Sequence changes in a minibinder modelled against a DUF934 domain protein

The target was a DUF934 domain-containing protein from Cellvibrionales.

Target sequence: MPQVLKDNCVVNDDWITLEESSETLPSGDVLLSYDQWQGFSEQITRHDGSVGVIIDGNAEIEEIIEPLLKLPLIAINFPKFADGRGFSAARLLRERFNYTGEIRAVGGFIRDQLYLLSRCGFNAFKFADDTDLSESAKSLKDFSETYQVSVEQKNPLFRRR

Starting binder sequence: QLEKIYFILIDIEFLRMSIEYAEEKLAKASDEEREKREEYLRIYREGLRETIKEFVRLVIEYLKQ

Predicted complex (target, then binder):
Amino acid sequence: MPQVLKDNCVVNDDWITLEESSETLPSGDVLLSYDQWQGFSEQITRHDGSVGVIIDGNAEIEEIIEPLLKLPLIAINFPKFADGRGFSAARLLRERFNYTGEIRAVGGFIRDQLYLLSRCGFNAFKFADDTDLSESAKSLKDFSETYQVSVEQKNPLFRRR
Amino acid sequence: QLEKIYFILIDIEFLRMSIEYAEEKLAKASDEEREKREEYLRIYREGLRETIKEFVRLVIEYLKQ
């Protein structure tokens, strides 16, 4: 049963990632690439479940974000863990657009990045390999407790500069 | 044009913080983990350098307008 780390918990992942060759939407909650989301626009209107979109980090994200804000899930694909464009996309969603849905990291990110990703606004993490989920959940729970205290005492950028 | 410069500065900030974290992990790495931690740090540093190059390109393009 596929799983995802969401809101500091390991939960079942009910989202079905649509295969590139698919011509129809399966029943239930479906996760589409951006190109698929554009191509299935009529079927999405009639779809009897939720739809989410996977954005690649190399897109001009600020131009495509606004129509996605209605979706309950926006996934951001990291082609590699050092690609910084996924960080700014999540930060924009939370801070500029006040997006309250799930922001999910997928692709080439690594466990060491969970702290920074959560600070950018990601609340869900789907590892390419699920072997690290229980250790990742423990690390993130401990960090979330510490981070919550730190945010209450937020300071360096506001103090100067 | 300025929007793109703003976004890339955000990306630079988080790459810089990623490097600081990776340096801390390398400093505490066991002999078994050291090569992996060095590889992560090298990749982050390369990512930051490439992102700074793009920042410079965008700034130059803006100033030509």
């Amino acid at each position: 049963m596929p799983q995802v780390l969401k809101d500091n918990c390991v939960v079942n992942d009910d989202w079905i990632t649509l295969e590139e060759s698919s011509e129809t939407l399966p029943s239930g909650d479906v996760l589409l690439s951006y190109d698929q989301w554009q191509g299935f626009s009529e079927q999405i209107t009639r779809h009897d479940g939720s739809v989410g979109v996977i954005i690649d980090g190399n897109a001009e994200i600020e131009e495509i974000i606004e129509p996605l804000l209605k979706l309950p899930l926006i996934a951001i694909n990291f082609p590699k863990f050092a690609d910084g464009r996924g960080f700014s996309a999540a930060r924009l969603l939370r801070e500029r657009f006040n997006y309250t849905g799930e922001i999910r990291a997928v692709g080439g990110f690594i466990r060491d990045q969970l702290y920074l990703l959560s600070r950018c606004g990601f609340n869900a993490f789907k590892f390419a390999d699920d072997t690290d989920l229980s250790e990742s959940a423990k690390s993130l729970k401990d960090f979330s407790e510490t981070y919550q205290v730190s945010v209450e005492q937020k300071n360096p950028l506001f103090r100067r500069r | 044009q300025l929007e793109k410069i703003y976004f890339i500065l955000i990306d630079i900030e988080f790459l810089r913080m990623s490097i600081e974290y990776a340096e801390e992990k390398l400093a505490k790495a066991s002999d078994e983990e050291r090569e992996k931690r060095e590889e992560y740090l090298r990749i982050y540093r390369e990512g930051l350098r490439e992102t700074i190059k793009e920042f410079v390109r965008l700034v130059i393009e803006y100033l030509k307008q």

All structures and binding outcomes described here were predicted by computation, and none was measured.

The first mutant, E3K/Y40Q, scored below the starting design, which served as the reference. It reversed a charge on the binder's first helix and replaced an aromatic ring on the second with an amide. Neither sequence adopted a reliable binding pose, so no contact could explain the decline.

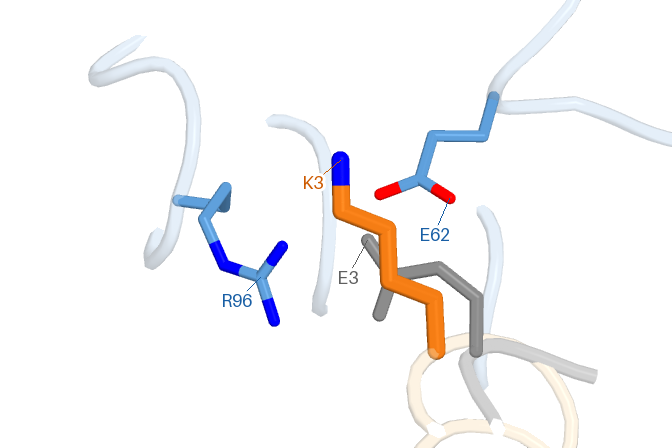
E3K near target Glu62 and Arg96, with the old side chain in gray, the new one in orange and target residues in blue. These views use one predicted model apiece and draw its polar contacts as dashes; a bond that most other predictions lack is treated as absent in the text.

Y6T/E13K/M17S also underperformed in silico. These first-helix changes shortened two large side chains to small hydroxyl-bearing ones and turned an acid into a base. The binder's placement remained uncertain, and the cause was unclear.

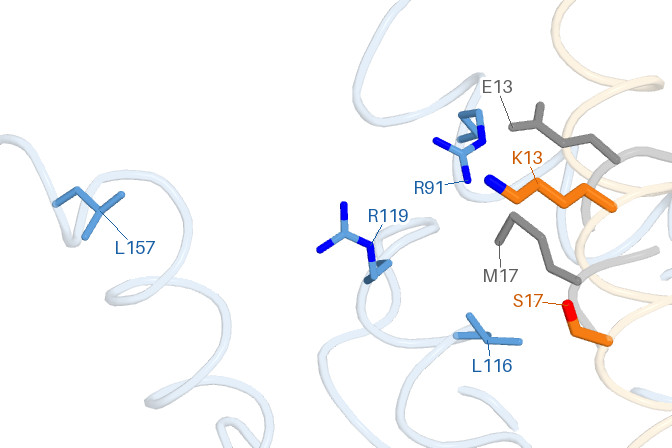
E13K and M17S beside target Arg91, Leu116 and Arg119.

S18N/Y44R scored below the reference as well. An amide on the first helix and a positive charge in place of a ring on the second left the binder without a defined interface.

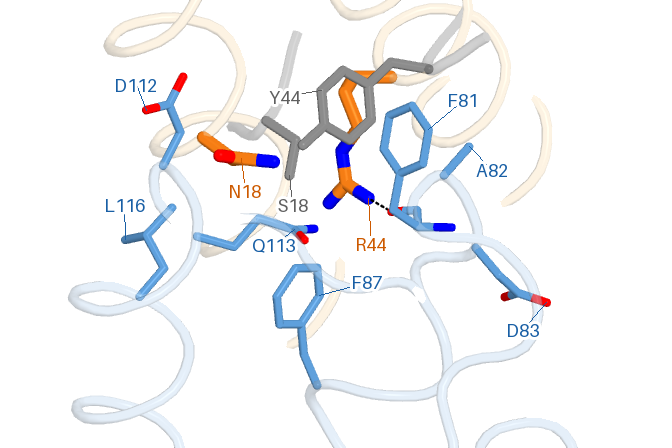
Y44R and S18N with target residues including Phe81, Phe87 and Gln113.

K4R/E13D performed about level with the reference. Both changes preserved charge on the first helix, and neither sequence docked convincingly, so the starting design was kept.

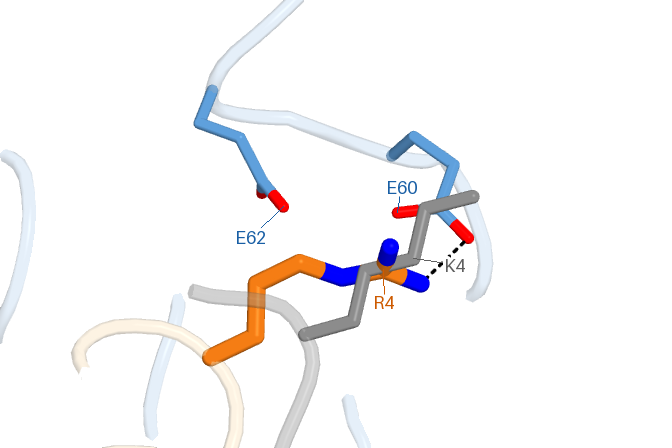
K4R next to target Glu60 and Glu62.

M17E/Y21M outperformed the starting design in silico and became the reference. A credible pose now emerged, in which binder Glu17 formed a salt bridge with target Arg119, and both Glu17 and Met21 lay against target Leu116. Glutamate probably suited this target helix because its carbon stem could cover the leucine while its tip met the arginine. The flexible Met21, one turn along, added nonpolar contact, although the two contributions could not be separated.

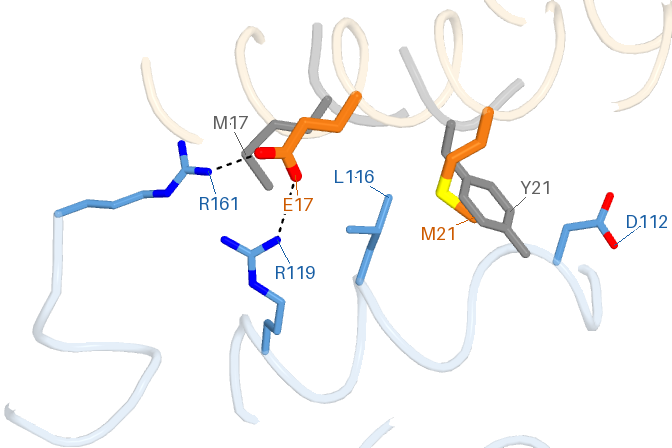
M17E and Y21M with target Asp112, Leu116 and Arg119.

With M21F/K25H, the design scored below this reference and no longer docked reliably. Binder Met21 had rested on target Leu116, and binder Lys25 had formed a salt bridge with target Asp112. A rigid ring may have fitted position 21 poorly, as the earlier tyrosine also suggested, while the shorter, mostly neutral histidine would be a weak substitute for lysine.

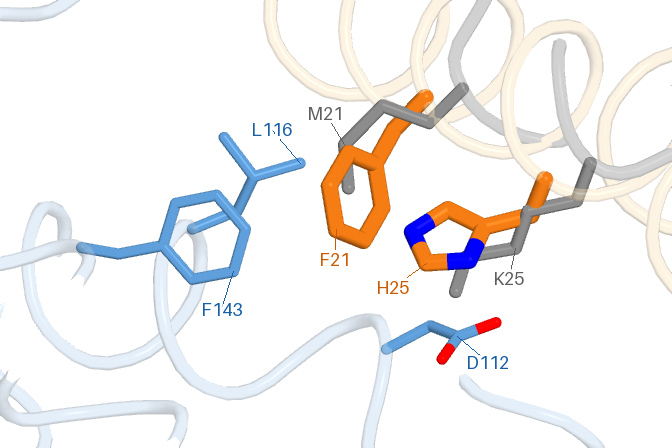
M21F and K25H near target Asp112 and Leu116.

F14Y/Y40E underperformed too, leaving the pose unresolved. Binder Phe14 had nestled against target Phe87, Leu116 and Cys120, and binder Tyr40 against target Phe81 and Ile110. Both patches were hydrophobic, so either the added hydroxyl or the new carboxylate could have been costly to bury.

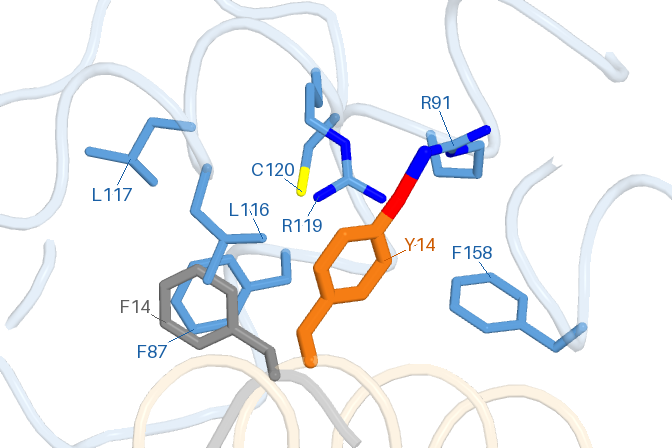
F14Y among target Phe87, Arg91, Leu116 and Cys120.

E3M/Y44F likewise scored below the reference, with no dependable pose. Methionine could not keep the salt bridge from binder Glu3 to target Arg96, whereas phenylalanine retained the ring with which binder Tyr44 had contacted target Phe81 and Ala82. The pairing left open which change was responsible.

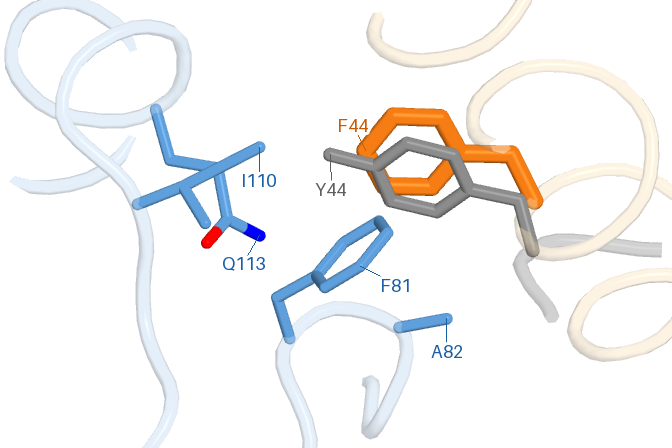
Y44F beside target Phe81, Ala82, Ile110 and Gln113.

Y6R/F7V/S18H scored above the reference and replaced it. Binder Ser18 had only grazed target Leu116, but His18 lay against target Phe87, Gln113 and Leu116 and hydrogen-bonded to Gln113. Its polar ring appeared to fill space that serine had left empty. Binder Val7 kept phenylalanine's contact with target Leu92, and position 6 had no persistent partner before or after. Elsewhere, binder Met21 reached target Asp112, while binder Leu15 lost target Ala82. His18 was the likeliest source of the gain, but it was not tested alone.

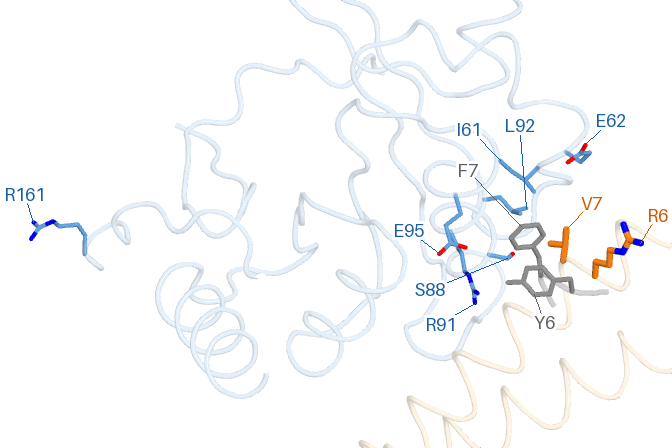
F7V and Y6R with target residues including Glu62, Ser88 and Leu92.

H18N/Y40I underperformed the new reference in silico. Binder Asn18 touched only target Leu116, giving up Phe87 and the hydrogen bond to Gln113, and binder Ile40 held target Phe81 but not Ile110. The first helix also shifted its contacts: Ile10 lost target Arg91, Asp11 lost a hydrogen bond to the backbone of target Ser88, and Leu15 traded target Phe87 for Ala82. Asparagine, like serine, seemed too small to span the site that histidine occupied.

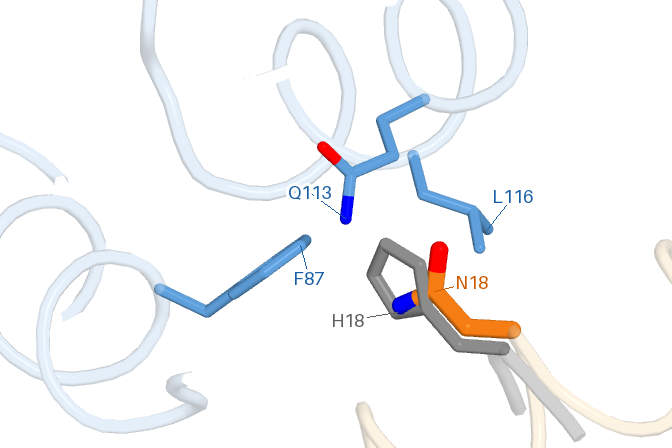
H18N facing target Phe87, Gln113 and Leu116.

I10V/R37K scored far below the reference, and the binder could no longer be placed with confidence. Binder Ile10 had sat against target Ser88, Arg91 and Leu92, while binder Arg37 had paired with target Asp112. Although both changes were conservative, valine is shorter by a carbon and lysine lacks arginine's broad hydrogen-bonding head, so either site may have required a close fit.

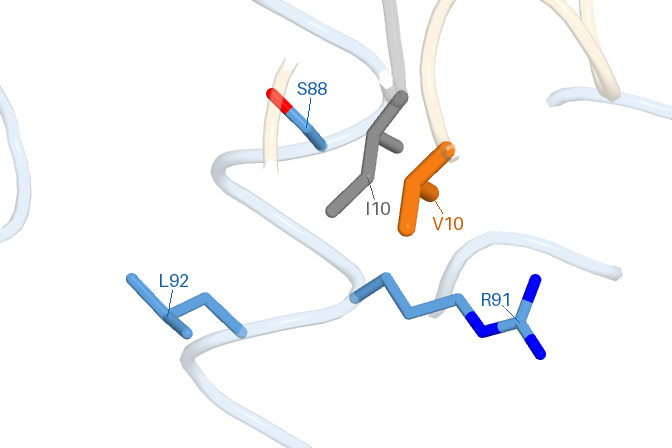
I10V against target Ser88, Arg91 and Leu92.

F14I/E17Y/I43M also underperformed by a wide margin and lacked a settled pose. In the reference, binder Phe14 contacted target Phe87, Arg91 and Cys120, binder Glu17 covered target Leu116 and paired with Arg119, and binder Ile43 touched target Phe81. Removing both the ring and the salt bridge from the middle of the first helix plausibly mattered more than the nonpolar exchange at position 43.

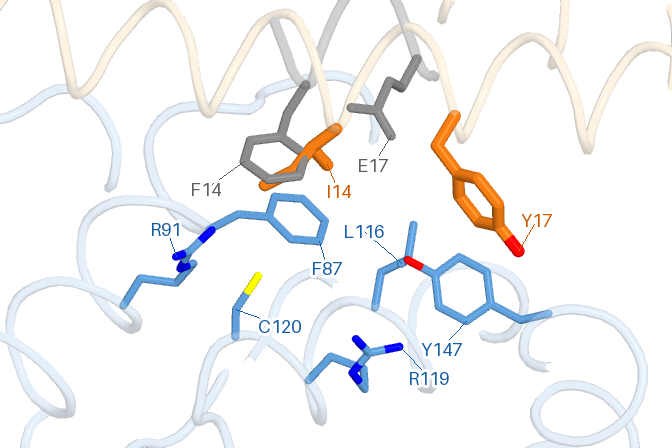
F14I and E17Y with target Phe87, Leu116, Arg119 and Cys120.

D11A/Y40I/I43E outperformed the reference and was carried forward. Binder Asp11 had contacted target Gly84, Arg85 and Ser88, with a salt bridge to Arg85 and hydrogen bonds to Ser88. Ala11 kept only the Gly84 contact and a hydrogen bond from its own backbone to Ser88. However, the backbone of binder Val7 now also bonded to Ser88 and binder Leu15 regained target Ala82, although binder His18 lost its hydrogen bond to target Gln113. The small alanine may have let the helix settle more favorably.

On the binder's second helix, Ile40 contacted target Phe81 and Ile110, as tyrosine had, and Glu43 still touched Phe81. Y40I had now appeared in both a better and a worse mutant, so its own effect remained uncertain.

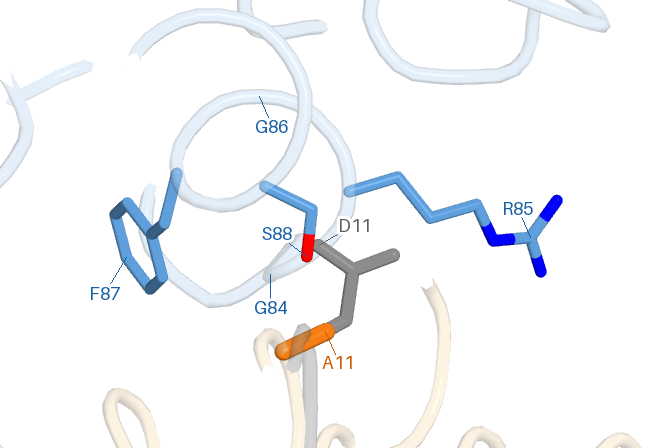
D11A beside target Gly84, Arg85 and Ser88.

V7L/L15I/E43K scored below the updated reference. Binder Leu7 kept the backbone hydrogen bond to target Ser88 and added packing against target Glu62, Ser88 and Leu92, while binder Ala11 reached target Arg85. Binder Lys43 stayed on target Phe81. In contrast, binder Ile15 touched only target Gly84, where leucine had also reached Ala82 and Phe87. Isoleucine branches closer to the backbone, and its poorer coverage may have outweighed the added contacts.

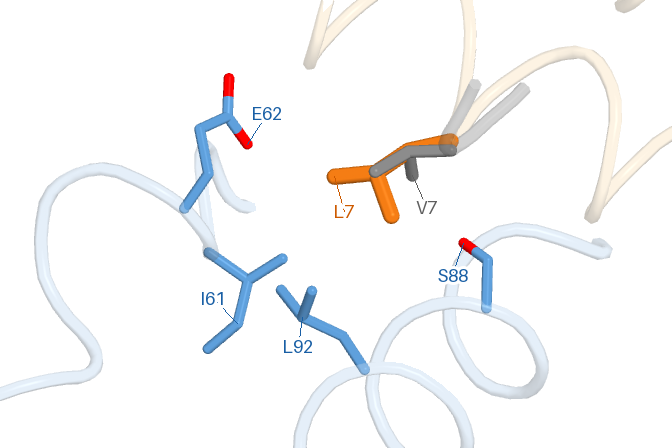
V7L near target Glu62, Ser88 and Leu92.

E3P/Y44F outperformed the reference in silico and took its place. Binder Pro3 gave up glutamate's salt bridge to target Arg96 and rested on target Glu62. Nearby, binder Lys4 reached target Ala59, and binder Arg6 formed a salt bridge with Glu62 and packed against target Leu92. Binder Phe44 stayed on target Phe81 and Ala82 and replaced a hydrogen bond to Gln113 with packing, while binder Lys25 lost its salt bridge to target Asp112.

Proline is tolerated in the first turn of a helix and may have helped seat that end. The earlier E3M/Y44F had also removed Glu3 and the tyrosine hydroxyl yet fared worse, which pointed to proline or to the intervening changes as the difference.

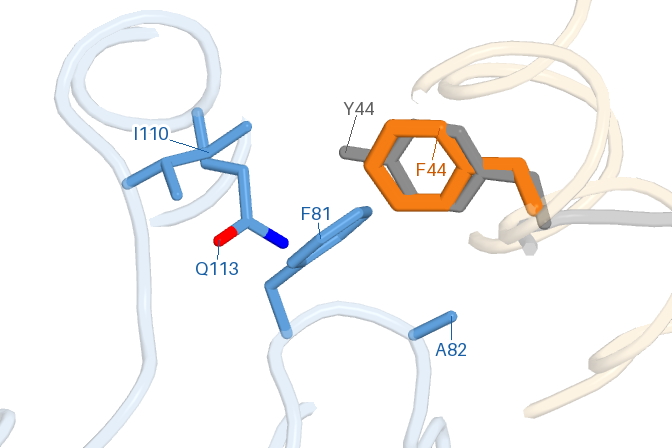
Y44F with target Phe81, Ala82, Ile110 and Gln113.

F14W/R37I/G47D scored far below the reference and yielded no trustworthy pose. Tryptophan may have been too bulky for the site that binder Phe14 filled among target Phe87, Arg91 and Cys120. Isoleucine could not maintain the salt bridge from binder Arg37 to target Asp112, and aspartate introduced charge where binder Gly47 had just brushed target Ala82. Any of these could have contributed.

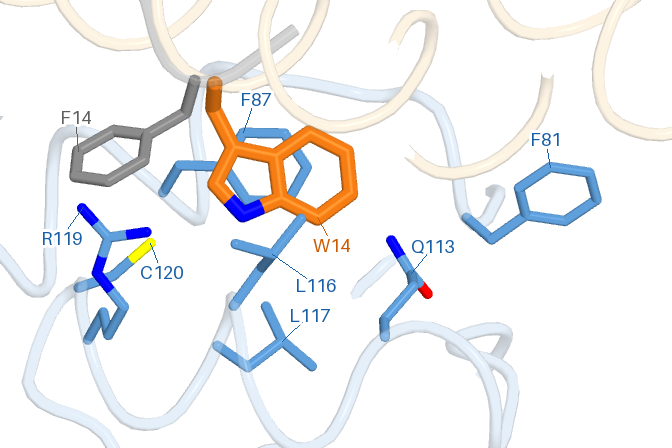
F14W laid onto the earlier design's pose, near target Phe87, Leu116 and Cys120.

The best design overall was therefore the one produced by E3P/Y44F, which also carried M17E/Y21M, Y6R/F7V/S18H and D11A/Y40I/I43E. It scored far above the starting design and had a confidently predicted interface.

Best binder sequence: QLPKIRVILIAIEFLREHIEMAEEKLAKASDEEREKREEILREFREGLRETIKEFVRLVIEYLKQ

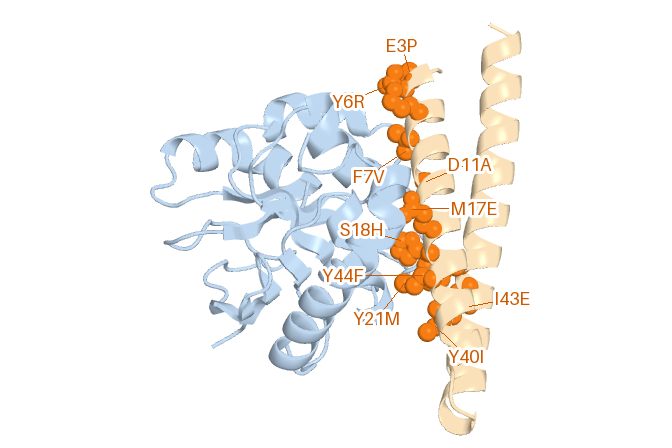
The whole final complex, with the target in pale blue, the binder in pale orange and side chains that differ from the start as orange spheres.

The predictions favored a first helix that covered target Phe87, Leu92, Leu116 and Cys120 with well-matched side chains: isoleucine at binder position 10, phenylalanine at 14, leucine at 15, histidine at 18 and flexible methionine at 21. Small residues at 7 and 11 accompanied backbone hydrogen bonds to target Ser88, and proline suited position 3. On the second helix, nonpolar residues at 40 and 44 covered target Phe81, Ala82 and Ile110. Around this core, binder Glu17, Arg37 and Arg6 complemented target Arg119, Asp112 and Glu62, respectively, although Arg6 also lay near the like-charged target Arg96.

Changes to avoid in the models included replacing binder Phe14, Glu17 or Arg37, shortening Ile10 or His18, moving the branch of Leu15, and placing an aromatic ring at 21 or an acid at 40. Because every mutant combined changes, these preferences remained inferences about predicted binding.